# A minibinder on the helical face of ribosomal protein uL1c

The binder covered a largely helical surface of large ribosomal subunit protein uL1c from *Cyanidium caldarium*, where a run of mostly nonpolar residues lay among charged side chains. The 69-residue minibinder met it with three helices and a loop.

Target sequence: MVKIRSRRFKILQSQISVEKMCEPIEAINLLKSGPKAKFSETFEVHCCLDLNTKYSDQQLRASVVLPKGTGKRTKIAVITNEAEVNKIKNFGVDIVGSKDLVESIANGFLEFDQLLTTPDMMPVIAKVGKILGPRGLMPSPKSGSVTSDIYNAIQEFKKGKLEYRTDKSGIVHSIIGKIDFTAEDLLNNLIAIKKSIDQNRPNGAKGKYWKNMYLCTTMSPAIKIDFNKLQELEKNYGQN

Starting binder: SPYHLSPDEEEELNGYIEMGIDFFLAKYRDEIRSAAQERRIRRALRRAIREPEPVDLELLRRILFRILQ

Folding the sequences together gives this model.
């Protein structure tokens, strides 16, 4: 079958060279231009890292709070012990449960974007690890989704905390916002993810850590980012 | 069944199970008297977690204290 591409995609493709790097703000503005899709597109980053993920000391899994948020409401599920379930219901989460929620997940209930848990429930959640793991929904202490301070974790993920990890090829795939965010807000989020990946460099990482960085939207080709220009912006941006 | 976990997926699942057991046992460290006793507890907990039947914290506590006796 011939791949069908949107008018937006074709117009953007004619303006993008696969071999040419683009300054971060220019890439953002180019991707924001052109005919709008039917729906609000998500702005995405793809961070190609020099990691061999077969080795545990070269695996990257962490989290970052996007300073401008993600632009979508994150549907949060919480698994905790039965004594705490009612207290957490009153805290304003979307889904909360105990063993009953674990059994629902085992039966195919996956209608949430983020799963948080207290450490005491981890052996119960492990039963559905084969369901949650491949989907990136398995809670982890490294990303803060397994924590005794569940109330703080709920607030962080509501604010726009994202978990990220490398795929098998050493690429981190993440969102940085919606296409209707300002270019400045998208750049702020992009810099935050870049800083987070640097700060969480695995101990076993060898050589040059960063290979490439690409930006795209849902209905666009990818633009290769001039990483040196991004590093210059990071130095001048401060810690805002 | 033709649907098996790959070796990588099976290793990842085992990692989740061991992490869950580690979190569970952290609360009971003072009550475990020997490495041999801990190995027996872990074996029993792994079996319960891997079986198709539902698992809750009360079941895991029962398994733990049955072996501690």
């Amino acid at each position: 079958m011939v791949k069908i591409r949107s008018r937006r995609f074709k117009i953007l493709q004619s303006q993008i060279s696969v071999e040419k790097m683009c300054e971060p703000i220019e890439a953002i503005n180019l991707l924001k231009s052109g005919p709008k899709a039917k729906f609000s597109e998500t702005f995405e980053v793809h961070c190609c890292l020099d990691l061999n993920t077969k080795y545990s000391d070269q695996q990257l899994r962490a989290s970052v709070v996007l300073p401008k948020g993600t632009g979508k409401r994150t549907k949060i599920a919480v698994i905790t012990n039965e004594a705490e379930v009612n207290k957490i219901k009153n805290f304003g989460v979307d889904i909360v449960g105990s063993k009953d929620l674990v059994e629902s997940i085992a039966n195919g209930f996956l209608e949430f974007d983020q799963l948080l848990t207290t450490p005491d429930m981890m052996p119960v959640i492990a039963k559905v690890g084969k369901i949650l793991g491949p989907r990136g929904l398995m809670p982890s202490p490294k990303s803060g989704s397994v924590t005794s301070d569940i109330y703080n974790a709920i607030q962080e993920f509501k604010k726009g905390k994202l978990e990220y990890r490398t795929d098998k090829s050493g690429i981190v795939h993440s969102i940085i916002g919606k296409i209707d965010f300002t270019a400045e807000d998208l750049l702020n989020n992009l810099i935050a993810i870049k800083k987070s990946i640097d700060q969480n460099r695995p101990n076993g990482a060898k050589g040059k850590y960063w290979k490439n960085m690409y930006l795209c939207t849902t209905m666009s080709p990818a633009i290769k980012i001039d990483f040196n220009k991004l590093q210059e912006l990071e130095k001048n941006y401060g810690q805002n | 069944s033709p649907y098996h976990l790959s070796p990588d997926e099976e290793e990842e699942l085992n990692g989740y199970i061991e992490m869950g057991i580690d979190f569970f046992l952290a609360k009971y460290r003072d009550e475990i008297r020997s490495a041999a006793q801990e190995r027996r507890i872990r074996r029993a907990l792994r079996r319960a977690i891997r079986e198709p039947e539902p698992v809750d914290l009360e079941l895991l506590r029962r398994i733990l204290f049955r072996i501690l006796q």

All structures were predicted, and every verdict on binding was computed from them rather than measured. Each mutant was built on, and compared with, the best design so far, called the template. Changes always refer to the binder.

## 1. Leucine 13 to histidine

Leu13, in the first helix, rested against the target's Gly129. After its change to histidine, the binder showed a predicted gain in affinity, and this mutant became the template. His13 reached the target's Lys130 as well as Gly129 and hydrogen-bonded to the Lys130 backbone. Glycine leaves the main chain exposed, and a flat ring probably covered it better than a branched side chain.

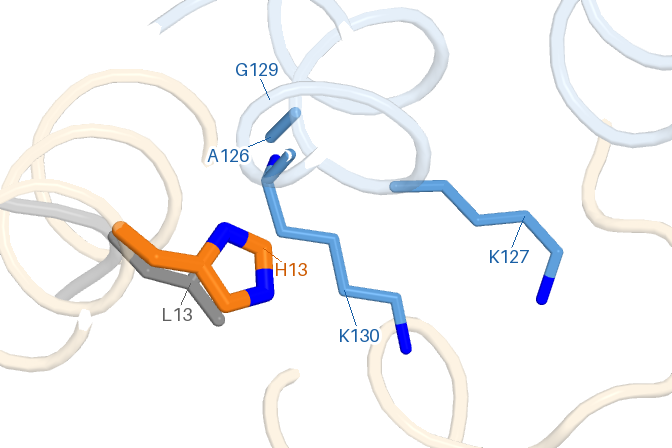
Leucine 13 to histidine beside target Gly129 and Lys130, with the old side chain gray, the new one orange and the target's residues blue. These views use one predicted model apiece and draw its polar contacts as dashes; the text counts only contacts that most of the models share.

## 2. Phenylalanine 23 to glutamine

Phe23, further along that helix, lay against the target's Pro119, Met122 and Pro141. Predicted affinity with glutamine there was greatly reduced, and the template stood. The mutant could not be placed reliably on the target. A flexible, polar amide was presumably a poor substitute for a ring in this nonpolar patch.

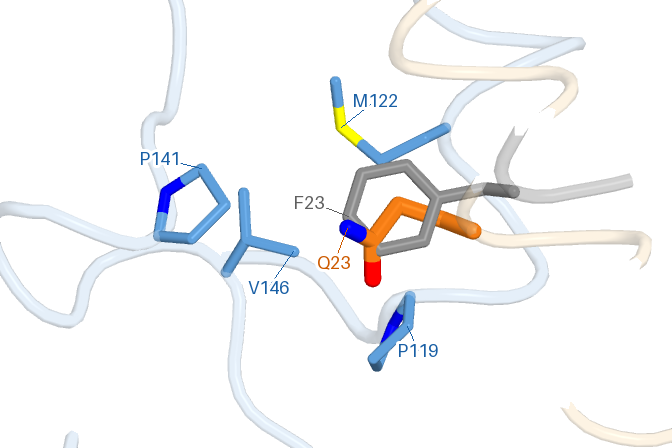
Phenylalanine 23 to glutamine among target Pro119, Met122, Pro141 and Val146.

## 3. Aspartate 56 to arginine

Asp56, in the loop before the third helix, formed a salt bridge with the target's Lys99. Changing it to arginine appeared highly detrimental to predicted binding, and the mutant was dropped. No dependable binding geometry emerged. The charge reversal probably turned attraction to Lys99 into repulsion.

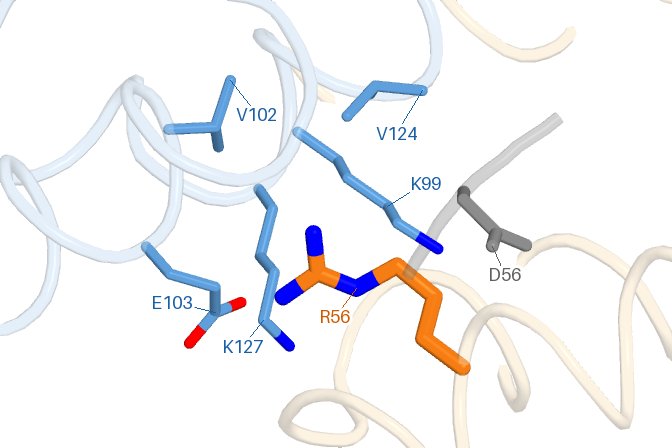
Aspartate 56 to arginine, overlaid on the template's pose near target Lys99, Glu103 and Lys127.

## 4. Isoleucine 49 to serine and glutamate 53 to glutamine

Ile49, in the second helix, touched the target's Ala126 and Lys127, while Glu53 in the loop made a backbone hydrogen bond with Lys127. In silico, the pair lowered affinity sharply and was not kept. The mutant's position on the target was uncertain. Serine offered less nonpolar surface and glutamine removed a negative charge near a lysine, so either could have been responsible.

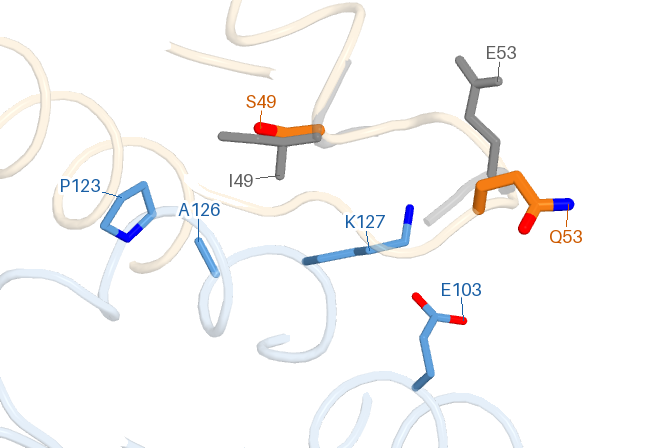
Isoleucine 49 to serine and glutamate 53 to glutamine, overlaid on the template's pose near target Ala126 and Lys127.

## 5. Methionine 19 to glutamine and glutamate 51 to glycine

Met19, in the first helix, contacted the target's Met122 and Pro141, and Glu51 in the loop shared a backbone hydrogen bond with the target's Lys127. The computed effect on binding was favorable, and both changes entered the template. Gln19 retained only the Met122 contact, and Gly51 kept the hydrogen bond. These contacts did not explain the gain. Glycine may have eased the loop's turn, but neither change was tested alone.

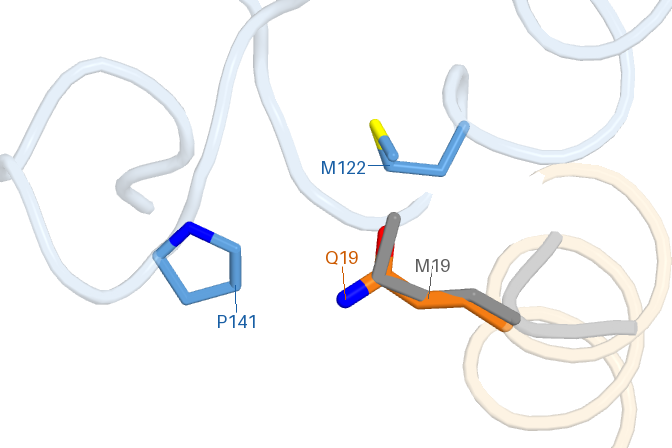
Methionine 19 to glutamine beside target Met122 and Pro141.

## 6. Phenylalanine 23 to tyrosine

Phe23 still sat against the target's Pro119, Met122 and Pro141. The predicted consequence of changing it to tyrosine was preserved binding, and the template kept phenylalanine. Tyr23 touched Pro119 and Met122 but not Pro141, and the binder's Gln19 lost contact with Met122. Set beside the glutamine mutant, this suggested that the ring mattered and that an added hydroxyl was merely tolerated.

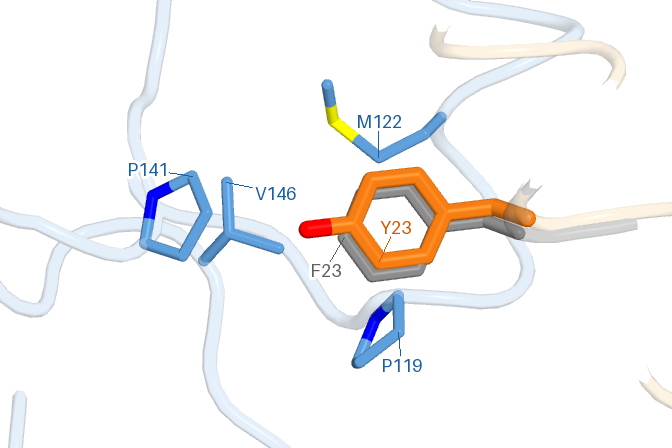
Phenylalanine 23 to tyrosine among target Pro119, Met122, Pro141 and Val146.

## 7. Glycine 20 to valine and leucine 57 to alanine

Gly20, in the first helix, only grazed the target's Met122 and Pro123. Leu57, in the third, nestled against the target's Asp120, Met121 and Val124. After both changes, the binder showed a large predicted loss in affinity, and neither was retained. The model gave no trustworthy arrangement of the complex. Valine may have crowded a close approach, alanine may have left a gap, or both.

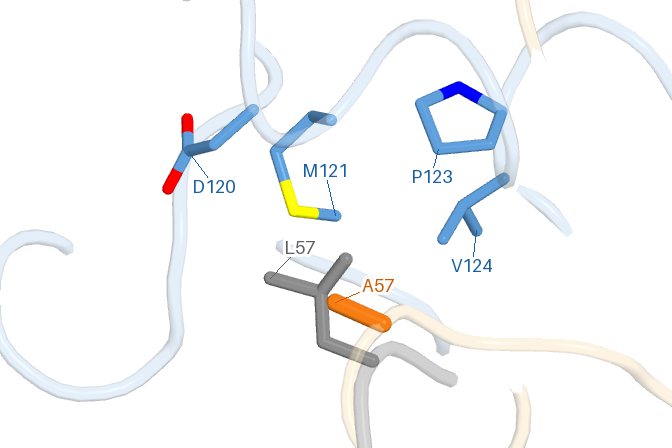
Leucine 57 to alanine, overlaid on the template's pose near target Asp120, Met121 and Val124.

## 8. Isoleucine 21 to alanine and leucine 57 to phenylalanine

Ile21, in the first helix, brushed the target's Pro123, and Leu57 met the target's Asp120, Met121 and Val124. Modelled affinity after the two changes was much reduced, leaving the template as it was. The mutant found no convincing placement. A rigid ring may not have fitted leucine's space, although trimming Ile21 could also have loosened the binder's own fold.

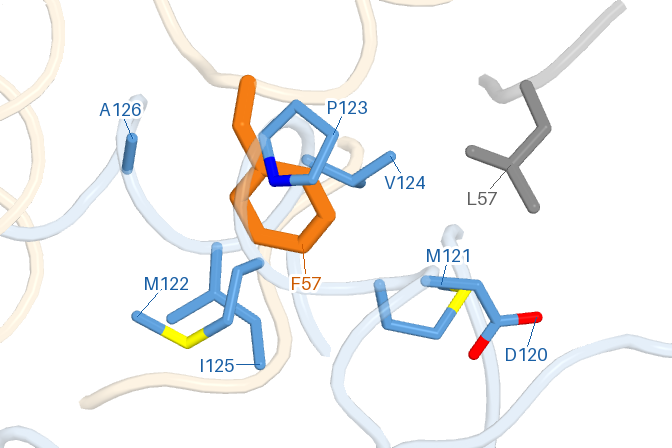
Leucine 57 to phenylalanine, overlaid on the template's pose beside target residues Asp120 through Ala126.

## 9. Glycine 51 to asparagine and leucine 57 to phenylalanine

Gly51 made its backbone hydrogen bond with the target's Lys127, and Leu57 lay on the target's Asp120, Met121 and Val124. This combination appeared severely detrimental to computed binding and was set aside. The docking was again unreliable. Every mutant lacking Leu57 had fared badly, which pointed to a snug site for leucine, but each had carried a second change that might have contributed.

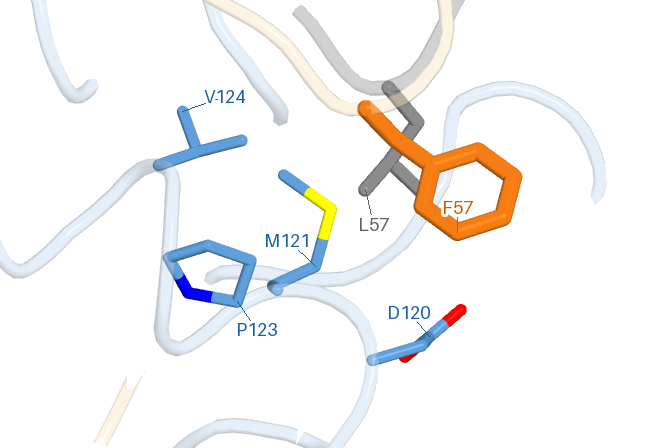
Leucine 57 to phenylalanine, overlaid on the template's pose near target Asp120, Met121, Pro123 and Val124.

## 10. Glycine 20 to tyrosine

Gly20 made only glancing contact with the target's Met122 and Pro123. In silico, tyrosine there lowered affinity greatly, so glycine stayed. No well-defined complex was predicted. The slight contact had probably reflected a helix passing too close to the target to admit a bulky side chain, a reading that also fitted the valine mutant.

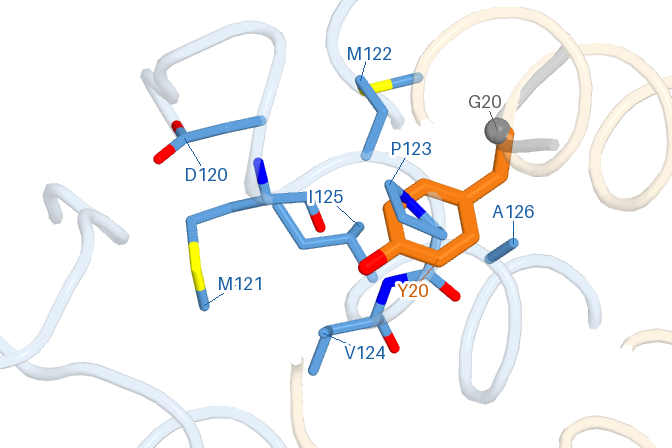
Glycine 20 to tyrosine, overlaid on the template's pose near target Met122 and Pro123.

## 11. Tyrosine 16 to asparagine

Tyr16, in the first helix, spanned the target's Gly129, Gly133 and Met138. The predicted effect of asparagine on binding was strongly unfavorable, and the template was unchanged. Asn16 reached only Met138. The binder's Glu9 gained a contact with the target's Pro134, but Gln19 left Met122, and His13 lost a hydrogen bond that, in the template's model, went to the target's Ala126 backbone. The broad ring had probably both covered the glycines and steadied its helix.

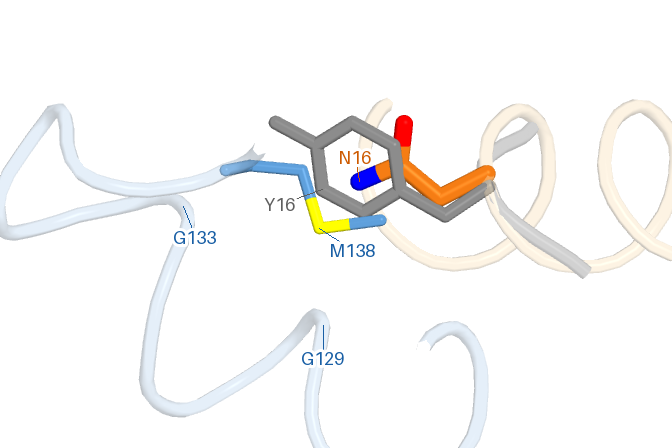
Tyrosine 16 to asparagine beside target Gly129, Gly133 and Met138.

## 12. Histidine 13 to tryptophan

His13 touched the target's Gly129 and Lys130 and hydrogen-bonded to the backbone of Ala126. The predicted consequence of changing it to tryptophan was strengthened binding, and this mutant became the template. Trp13 kept the same partners and the hydrogen bond, so no new contact explained the gain. Its larger ring may simply have covered the same patch more fully.

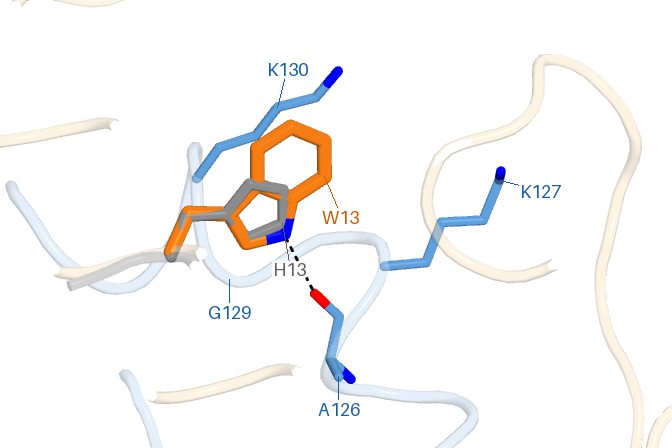
Histidine 13 to tryptophan beside target Ala126, Gly129 and Lys130.

## 13. Tyrosine 16 to glutamate and phenylalanine 24 to glutamine

Tyr16 covered the target's Gly129, Gly133 and Met138, while Phe24, in the same helix, leaned on the target's Pro123. After these changes, the binder showed a steep loss in predicted affinity, and both were discarded. Its placement could not be established. Two rings had given way to polar side chains. The asparagine mutant suggested that losing Tyr16 could have sufficed, leaving the role of Phe24 unresolved.

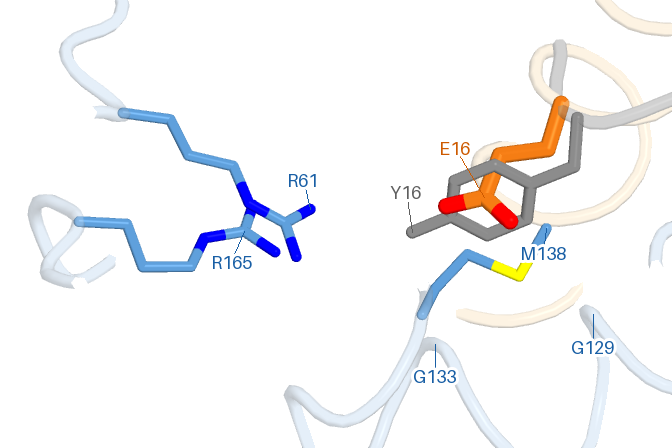
Tyrosine 16 to glutamate, overlaid on the template's pose near target Gly129, Gly133, Met138 and Arg165.

## 14. Proline 2 to arginine and tryptophan 13 to phenylalanine

Pro2, near the amino terminus, had no consistent contact with the target. Trp13 lay on the target's Gly129 and Lys130 and hydrogen-bonded to the Ala126 backbone. Predicted affinity was essentially unchanged, and the template was retained. Arg2 also made no lasting contact, while Phe13 kept the packing without the hydrogen bond. Unless arginine had masked a loss, ring coverage seemed more important than that bond.

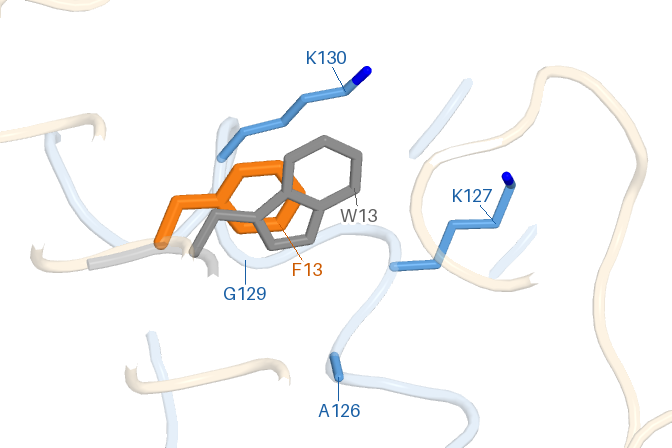
Tryptophan 13 to phenylalanine beside target Ala126, Gly129 and Lys130.

## 15. Aspartate 8 to serine

Asp8, early in the first helix, did not regularly touch the target. Its change to serine appeared inconsequential for predicted binding and was not adopted. Ser8 likewise stayed out of steady contact, so the position probably contributed little to recognition.

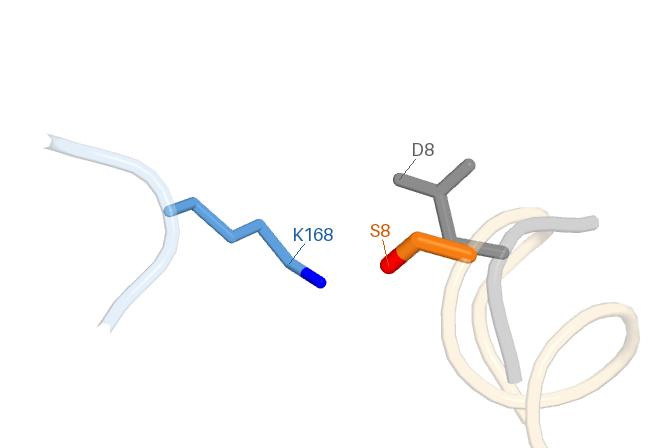
Aspartate 8 to serine, shown with target Lys168.

## What the target wanted from a binder

The best design was mutant 12, which carried Trp13, Gln19 and Gly51. It was predicted to bind far better than the starting design, through a confidently modelled interface. That model also placed the binder's Leu5 against the target's Lys130 and showed a salt bridge from the binder's Glu12 to the target's Arg165.

Final binder: SPYHLSPDEEEEWNGYIEQGIDFFLAKYRDEIRSAAQERRIRRALRRAIRGPEPVDLELLRRILFRILQ

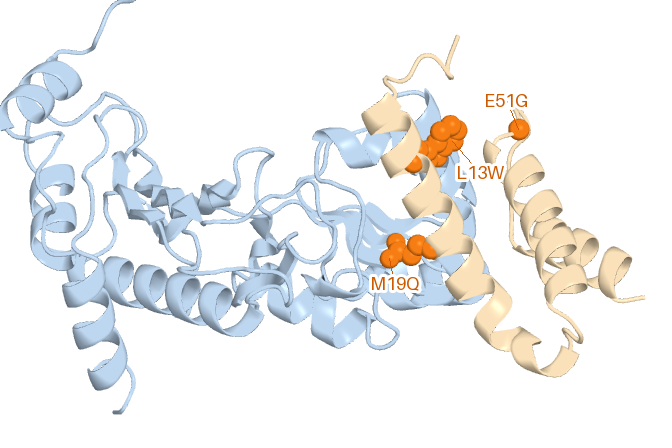
The final complex, with the target pale blue, the binder pale orange and the side chains that differ from the start as orange spheres.

The predictions favored aromatic rings along the binder's first helix: tryptophan or phenylalanine at 13 over the target's Gly129 and Lys130, tyrosine at 16 across Gly129, Gly133 and Met138, and phenylalanine or tyrosine at 23 against Pro119 and Met122. They also favored glycine at 20 and aspartate at 56, opposite the target's Lys99.

Evidence from paired changes was less direct. It supported adopting Gln19 with Gly51, keeping Leu57 against the target's Met121 and Val124, and preserving Ile49 and Glu53 around the target's Lys127. The changes that the predictions most clearly disfavored were polar side chains replacing the rings at 16 or 23, bulk at 20 and a positive charge at 56.